The starting design was a nanobody directed at a pyridoxamine 5'-phosphate oxidase N-terminal domain-containing protein. All structures and outcomes described here were computed, so they are predictions of binding rather than measurements.

Target: MVALSSEMKEIFASNKVVPMATASKDGVPNVAPMASIQIVGDDTVWIMDNYMVKTLENLKENPIVALYFYDQESKRCFQVKGATEIKTSGPDYEKFRDQVRTKGHKYPAKSLIVIKITDVFECTPGKEAGKKVL

Starting nanobody, numbered sequentially rather than by an antibody scheme: DVQLQASGGGSVQAGGSLRLSCVASQNIANFPIMGWYRQVPGSQRERVALIDNGGQSDAGSVEGRFTISRDNAKNSIYLQMNNLKPEDSAVYYCRAQFGDKYWGQGTQVTVSS

Structure prediction before any mutation:
């Protein structure tokens, strides 16, 4: 039961683009930048699939991600891990598609990636680095 | 450029209430997080309450006495401050964040015993 703290949400907000890691079923890693992304509630992240190719292939066979959030001012960072679901229809998809298209109506909005957060780790250098904090 | 205008401060006796307002120059839906912070002379700014662009709020730091809210139609966030105590006296700042952090000028709250 993961619930993001206020501080974690602030660290997230420091990132206009968030690196997202995925891997094939054989463990071959992939990292891509995510700009159409938001936190929903305390435990969920939404990403709009506009141009995913390799990332989407990985998610279909291995529905696990890692996200990296860094704040330059505080020097704090976190890694968020989660399990994914891909949605191509429904009220959540339509809501986020519409939000994304308000910012740029040319976006394909192929699918909504729903990430249920499972773990949060400290990434800040120091004695706490690598510790699970949620 | 993002401009934030905070208002609603003033002087009140302990136990009283105030409502702070912060109007943004841009659509507040563009900011993943907005919030209220406060500062007394000689101290760092202290986080008071946050609200995300989905409307989820986090304002538990003041014993449940303060509530943050947003009104997208008025491009504003608010801080309802109840049962005010002298230790709540500070300059209150609103902040918006999307990558960069944008601060309002602040509004003074003074609570007398």
């Amino acid at each position: 039961m993961v619930a993001l703290s206020s501080e974690m949400k602030e660290i997230f907000a420091s990132n206009k683009v968030v690196p997202m890691a995925t891997a094939s079923k054989d463990g071959v890693p992939n990292v891509a930048p995510m700009a159409s992304i938001q936190i929903v509630g305390d435990d969920t992240v939404w990403i709009m699939d506009n141009y995913m190719v390799k990332t989407l292939e990985n998610l279909k066979e291995n529905p696990i991600v890692a996200l990296y959030f860094y704040d330059q001012e505080s020097k704090r960072c976190f890694q968020v891990k989660g399990a994914t679901e891909i949605k191509t229809s429904g009220p959540d998809y339509e809501k986020f598609r519409d939000q994304v298209r308000t910012k740029g109506h040319k976006y394909p909005a192929k699918s909504l990636i729903v990430i249920k957060i499972t773990d949060v780790f400290e990434c800040t250098p120091g004695k706490e680095a690598g510790k699970k904090v949620l | 450029d993002v401009q934030l205008q905070a208002s609603g401060g003033g002087s009140v006796q302990a136990g009283g209430s105030l409502r702070l307002s912060c109007v943004a120059s841009q659509n507040i839906a563009n900011f993943p997080i907005m919030g209220w912070y406060r500062q007394v002379p000689g101290s760092q700014r202290e986080r008071v309450a946050l609200i995300d662009n989905g409307g989820q709020s986090d304002a538990g730091s003041v014993e449940g006495r303060f509530t943050i809210s947003r009104d997208n139609a008025k491009n504003s966030i608010y801080l309802q401050m109840n049962n005010l105590k002298p230790e709540d006296s500070a300059v209150y700042y609103c902040r918006a964040q999307f990558g960069d952090k944008y601060w309002g000028q602040g509004t003074q709250v003074t609570v007398s015993s």

The nanobody lay across a helix near the target's N-terminus. Its Tyr37, Arg47, Arg95 and Gln97 converged on target Glu10, while its Asp52 paired with target Lys9, and Ile33 and Leu50 packed along the helix. In CDR3, Gly99 made a backbone hydrogen bond to target Ala13, and Lys101 formed salt bridges with target Asp71 and Glu73.

## Variant 1: I33Q

I33Q was predicted to weaken binding severely. In CDR1, Ile33 had packed against target Lys9 and Ala13, whereas with glutamine the nanobody could not be placed reliably. The methyl of alanine and the aliphatic stem of lysine probably suit a hydrophobic partner better than a polar amide. The starting design remained the running best.

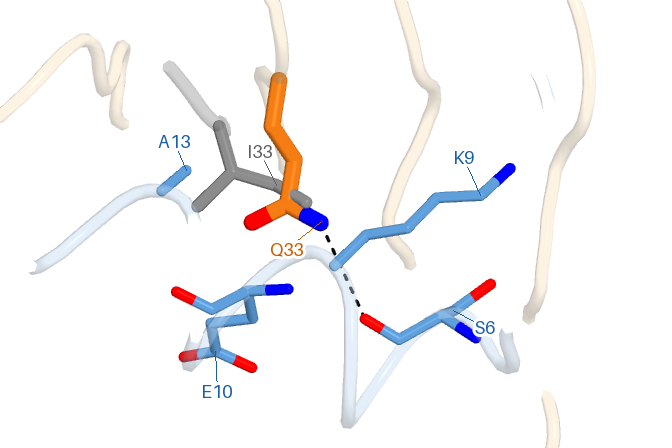
I33Q is shown near target Lys9 and Ala13, with the old side chain gray, the new one orange and target residues blue. These views use one predicted model apiece and draw its polar contacts as dashes; the text follows the consensus of the predictions, so the two can differ.

## Variant 2: D58N and F98Q

The calculation strongly disfavored D58N with F98Q, and neither was kept. In CDR2, Asp58 had hydrogen-bonded to target Ser6, and in CDR3, Phe98 had packed on target Lys16. A charge and an aromatic ring were removed together, and no dependable complex emerged to show which mattered.

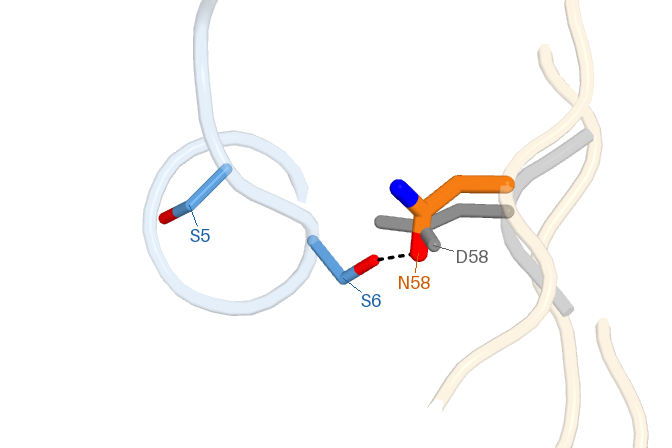
D58N is shown beside target Ser5 and Ser6.

## Variant 3: Q56T

Q56T was predicted to improve binding and became the running best. Gln56 in CDR2 had only packed on target Gly41; threonine kept that contact and added a hydrogen bond to its backbone. A short hydroxyl-bearing side chain plausibly suits the accessible main chain of a glycine. Elsewhere, binder Pro32 gained packing on target Phe12.

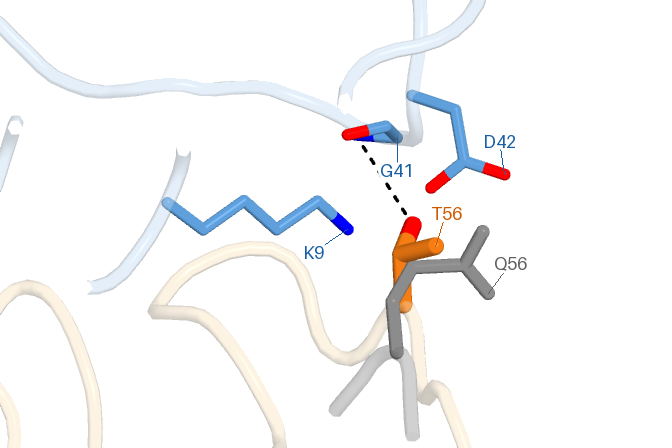
Q56T is shown with target Lys9, Gly41 and Asp42.

## Variant 4: G99E

G99E gave a much poorer predicted binder and was discarded. The backbone hydrogen bond from Gly99 to target Ala13 gave way to an uncertain binding mode. So close an approach may leave no room for a side chain, or may require a conformation that glycine adopts most easily.

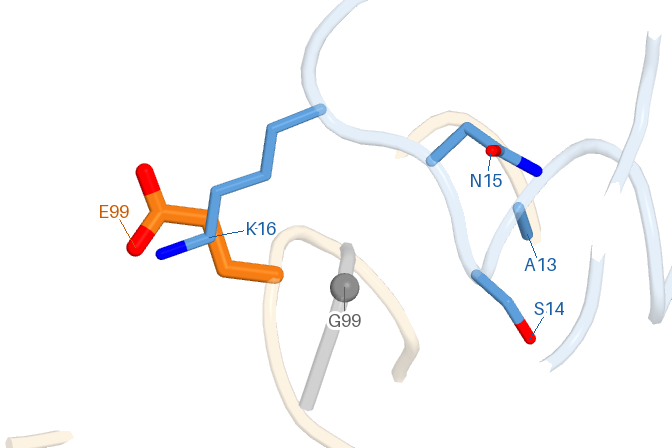
G99E, laid onto the earlier design's pose, is shown with target Ala13, Ser14, Asn15 and Lys16.

## Variant 5: I33V and N53S

Together, I33V and N53S were favored by the calculation, and both entered the running best. Valine preserved the packing on target Lys9 and Ala13, consistent with a need for hydrophobic character at position 33. In CDR2, Ser53 retained the hydrogen bond of Asn53 to target Gln38 but not its packing. Binder Leu50 now also reached target Lys9. The smaller residues may have allowed a closer fit, though neither could be credited alone.

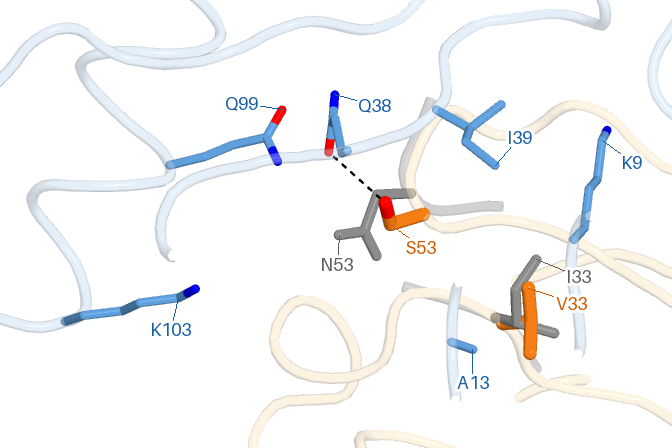
I33V and N53S are shown with target residues including Lys9, Ala13 and Gln38.

## Variant 6: P32V and K101R

Combining P32V with K101R was predicted to impair binding greatly, and the pair was dropped. Pro32 had rested on target Phe12 and Ala13, and Lys101 had paired with target Glu73. Arginine conserved the charge, while losing proline may have loosened CDR1, but without a trustworthy model of the complex the cause stayed open.

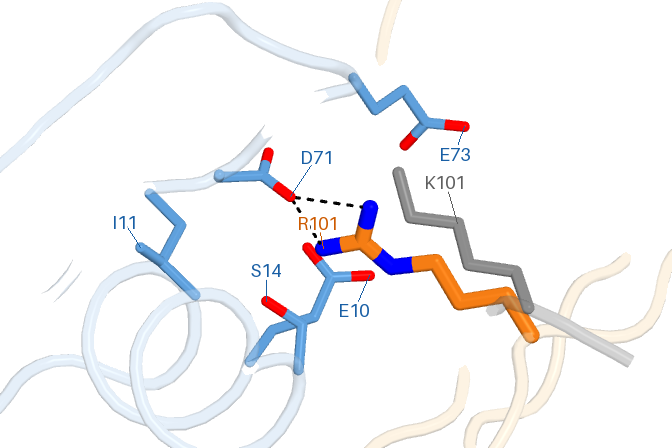
K101R is shown with target residues including Glu10, Asp71 and Glu73.

## Variant 7: F98Q and K101R

F98Q with K101R was heavily disfavored by the calculation, leaving the running best unchanged. The edited CDR3 residues had packed on target Lys16 and paired with target Glu73, respectively. No convincing pose was found, and the effects of the two edits could not be separated.

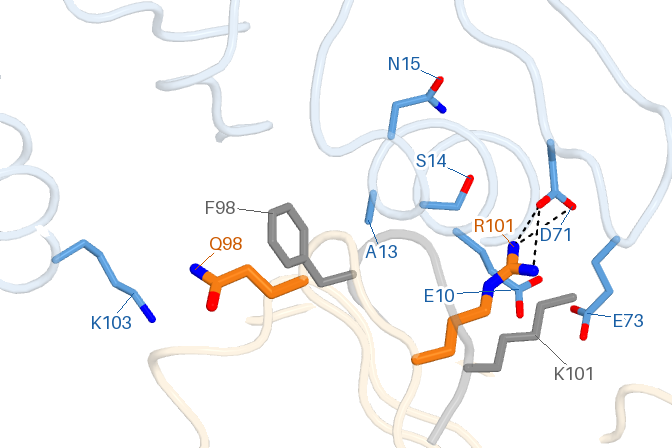
F98Q and K101R are shown with target residues including Ala13, Ser14, Asp71 and Glu73.

## Variant 8: D100Q

D100Q left predicted binding essentially unchanged and was not adopted. Asp100 in CDR3 had only grazed target Lys16, and glutamine found no lasting partner, so the charge apparently contributed little in this pose. Binder Leu50 also lost its packing on target Lys9, and Thr56 its hydrogen bond to target Gly41, without evident cost.

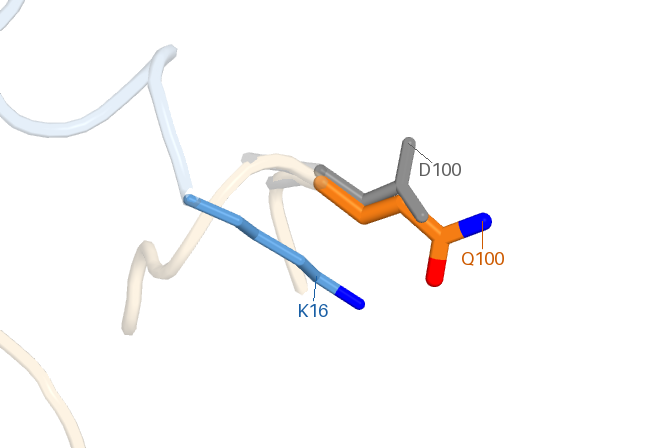
D100Q is shown next to target Lys16.

## Variant 9: D52Y and F98L

A far poorer predicted binder resulted from D52Y with F98L, and both were set aside. Tyr52 in CDR2 packed on target Lys9 but could not replace the salt bridge, and Leu98 only brushed target Ala13 and Lys16. Binder Pro32 lost target Phe12, while Val33 and Leu50 lost target Lys9.

New salt bridges, from binder Asp58 to target Lys9 and binder Asp100 to target Lys16, did not compensate, and Asp58 came close to the like charge of target Asp42. The bulky tyrosine may have disturbed the packing, although it was not tested alone.

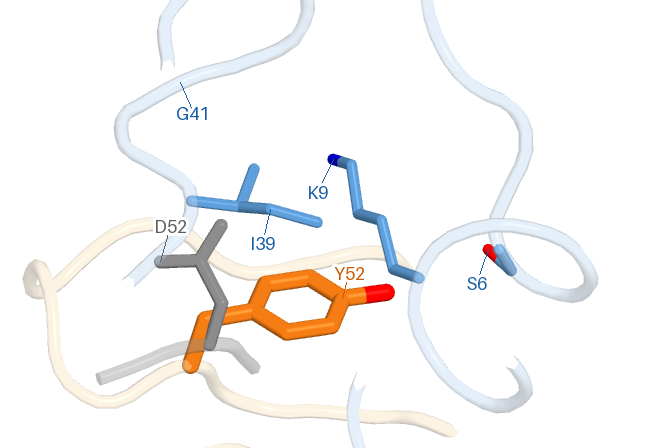
D52Y is shown with target Ser6, Lys9, Ile39 and Gly41.

## Variant 10: Q97T and K101R

Q97T with K101R was predicted to strengthen binding, and this variant became the running best. Gln97 had hydrogen-bonded to target Ser14 and the backbone of target Glu10, and packed on Ala13; threonine packed on all three and hydrogen-bonded to Glu10. Where Lys101 had paired only with target Glu73, arginine bridged target Glu10, Asp71 and Glu73 and also packed on Ser14.

The pose shifted. Binder Arg47 gained a salt bridge to target Glu7, and Val33 moved from target Ala13 to Glu10. Binder Tyr37 lost its hydrogen bond to target Glu10, and Pro32 its packing on target Phe12. The broad guanidinium group suits clustered carboxylates, but given variants 6 and 7, its value probably depended on context, perhaps on room left by the shorter Thr97.

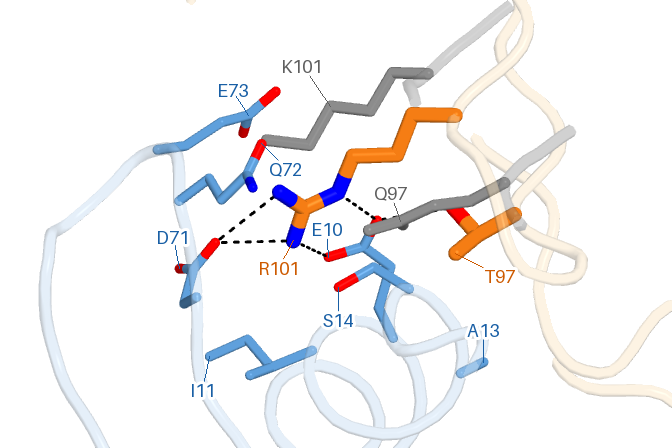
Q97T and K101R are shown with target residues including Glu10, Ser14, Asp71 and Glu73.

## Variant 11: S53R

Predicted binding was about the same with S53R, which was not retained. Ser53 no longer had a stable contact in the shifted pose. Arginine reached far enough to pack on target Gln38, but this apparently peripheral contact added little.

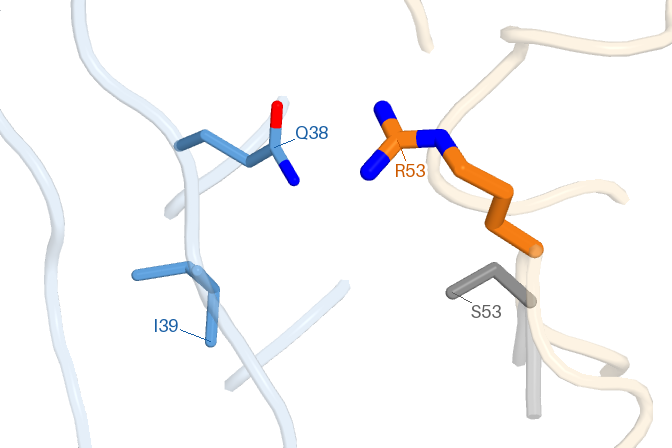
S53R is shown with target Gln38 and Ile39.

## Variant 12: I28L and F98Q

The calculation neither favored nor disfavored I28L with F98Q, so the running best stood. Neither residue at CDR1 position 28 engaged the target steadily. Phe98 by now only skimmed target Ala13, and glutamine lightly touched target Ala13 and Ile37, which suggested that the ring had become dispensable. The salt bridge that the running best made between binder Asp100 and target Lys16 was lost.

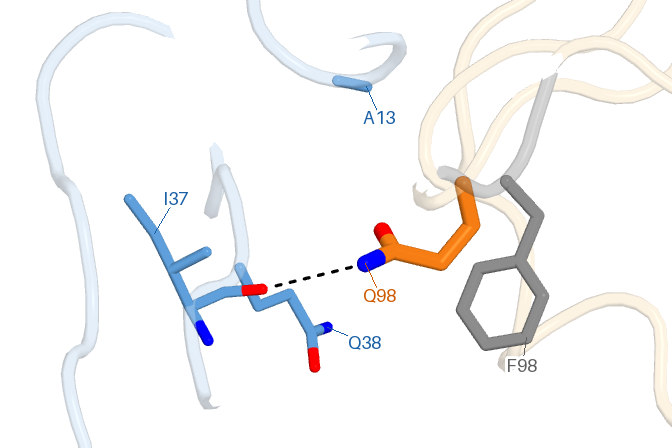
F98Q is shown with target Ala13, Ile37 and Gln38.

## Variant 13: S57E and F98Q

S57E with F98Q made no appreciable difference to predicted binding and was not carried forward. Ser57 in CDR2 had been in marginal contact with target Ser6, and glutamate found no steady partner for its charge. Gln98 again only grazed target Ala13 and Ile37.

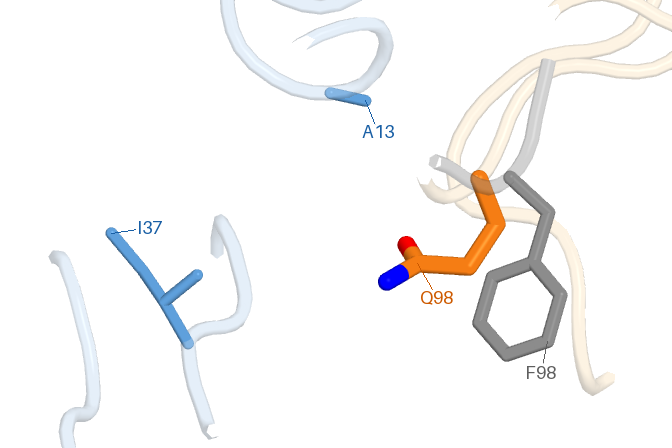
F98Q is shown near target Ala13 and Ile37.

## Variant 14: F98Q

F98Q alone gave a comparable predicted binder, and Phe98 was kept. Glutamine replaced the faint contact with target Ala13 by a hydrogen bond to the backbone of target Ile37, while binder Asp100 lost its salt bridge to target Lys16. These changes may have cancelled, or both may have been minor. This tolerance need not have applied in variants 2 and 7, before the pose shifted.

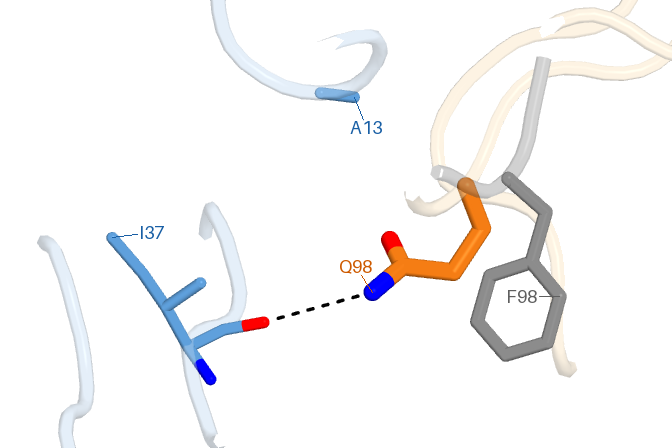
The single edit F98Q is shown with target Ala13 and Ile37.

## Variant 15: L50T and R95G

L50T with R95G was predicted to weaken binding sharply and was rejected. Leu50 in CDR2 had packed on target Ser6 and Glu7, and Arg95 in CDR3 had formed salt bridges with target Glu10 and Glu73. The variant had no well-defined pose. Either the reduced hydrophobic surface or the missing positive charge could have been responsible.

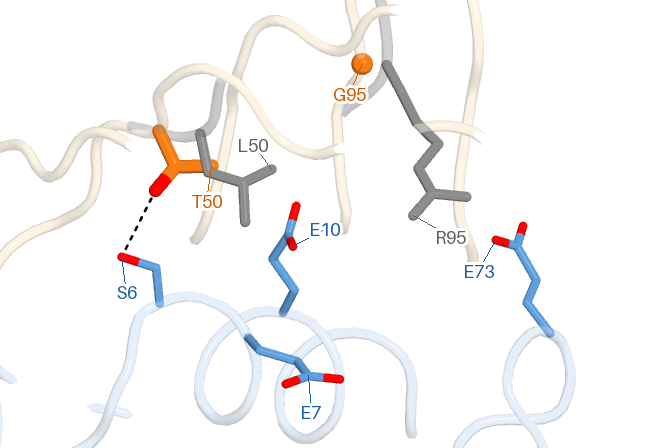
L50T and R95G are shown with target Ser6, Glu7, Glu10 and Glu73.

## Variant 16: D52N and R101P

The calculation disfavored D52N with R101P by a wide margin, and the running best was unchanged. Asp52 had paired with target Lys9, despite lying near target Asp42, and Arg101 had engaged target Glu10, Asp71 and Glu73. No reliable complex was obtained. Both edits removed a complementary charge, and proline may also have distorted CDR3, but their shares were unresolved.

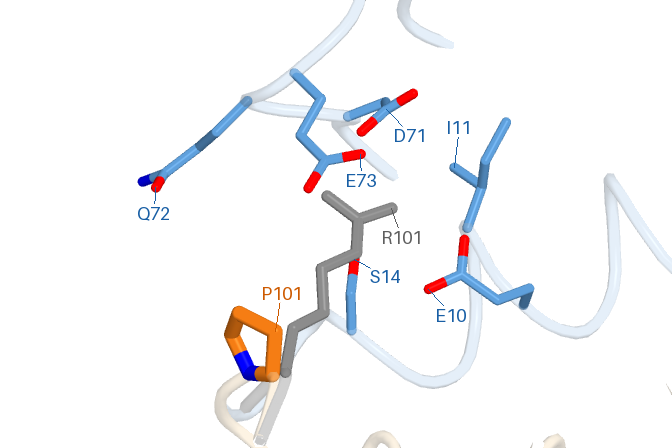
R101P, laid onto the earlier design's pose, is shown with target residues including Glu10, Asp71 and Glu73.

## Variant 17: F98L

F98L was predicted to have little effect on binding and was not adopted. Like phenylalanine, leucine made only glancing contact with target Ala13, and the salt bridge from binder Asp100 to target Lys16 disappeared without evident penalty. This pointed tentatively to D52Y as the cause in variant 9, although the pose then was different.

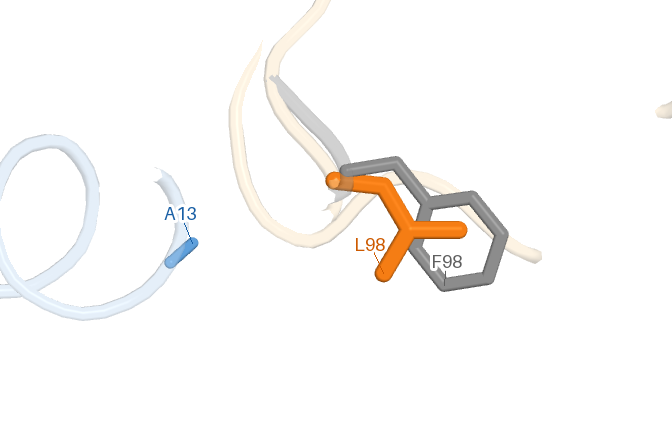
F98L is shown beside target Ala13.

## What the predictions favor

The best design overall was variant 10, carrying I33V, N53S, Q56T, Q97T and K101R. It was a far better predicted binder than the start, with a confidently modelled interface.

Final nanobody: DVQLQASGGGSVQAGGSLRLSCVASQNIANFPVMGWYRQVPGSQRERVALIDSGGTSDAGSVEGRFTISRDNAKNSIYLQMNNLKPEDSAVYYCRATFGDRYWGQGTQVTVSS

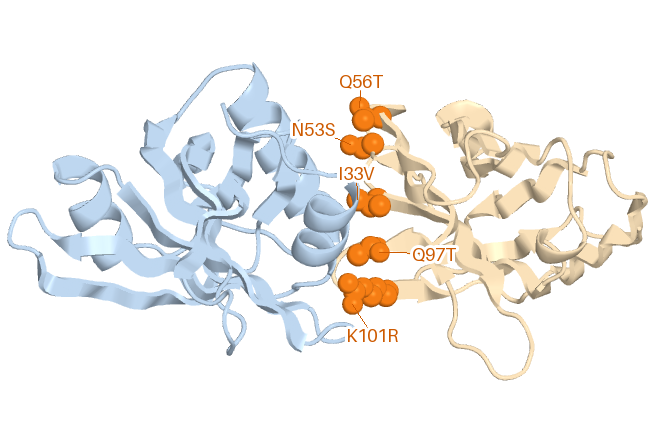
The final complex is shown with the target pale blue, the binder pale orange and side chains that differ from the start as orange spheres.

The predictions favored a binder that matched the charges on and beside the target's N-terminal helix. Binder Arg95 and Arg101 met the acidic cluster of target Glu10, Asp71 and Glu73, with Arg101 succeeding alongside the compact, polar Thr97. Binder Arg47 paired with target Glu7, and the acidic Asp52 with target Lys9. Between these charges, the favored designs placed an aliphatic residue at binder position 33, Leu50 against the helix, and Gly99 close to the backbone of target Ala13. Thr56 helped when introduced, though it was not among the final contacts.

Binder positions 28, 53, 57 and 98 tolerated the replacements tried in the final pose, as position 100 had earlier. The clearest edits to avoid were a polar glutamine at position 33 and a glutamate in place of Gly99. On the less direct evidence of paired edits, the predictions also favored keeping Pro32, Leu50 and the charges at positions 52, 58, 95 and 101.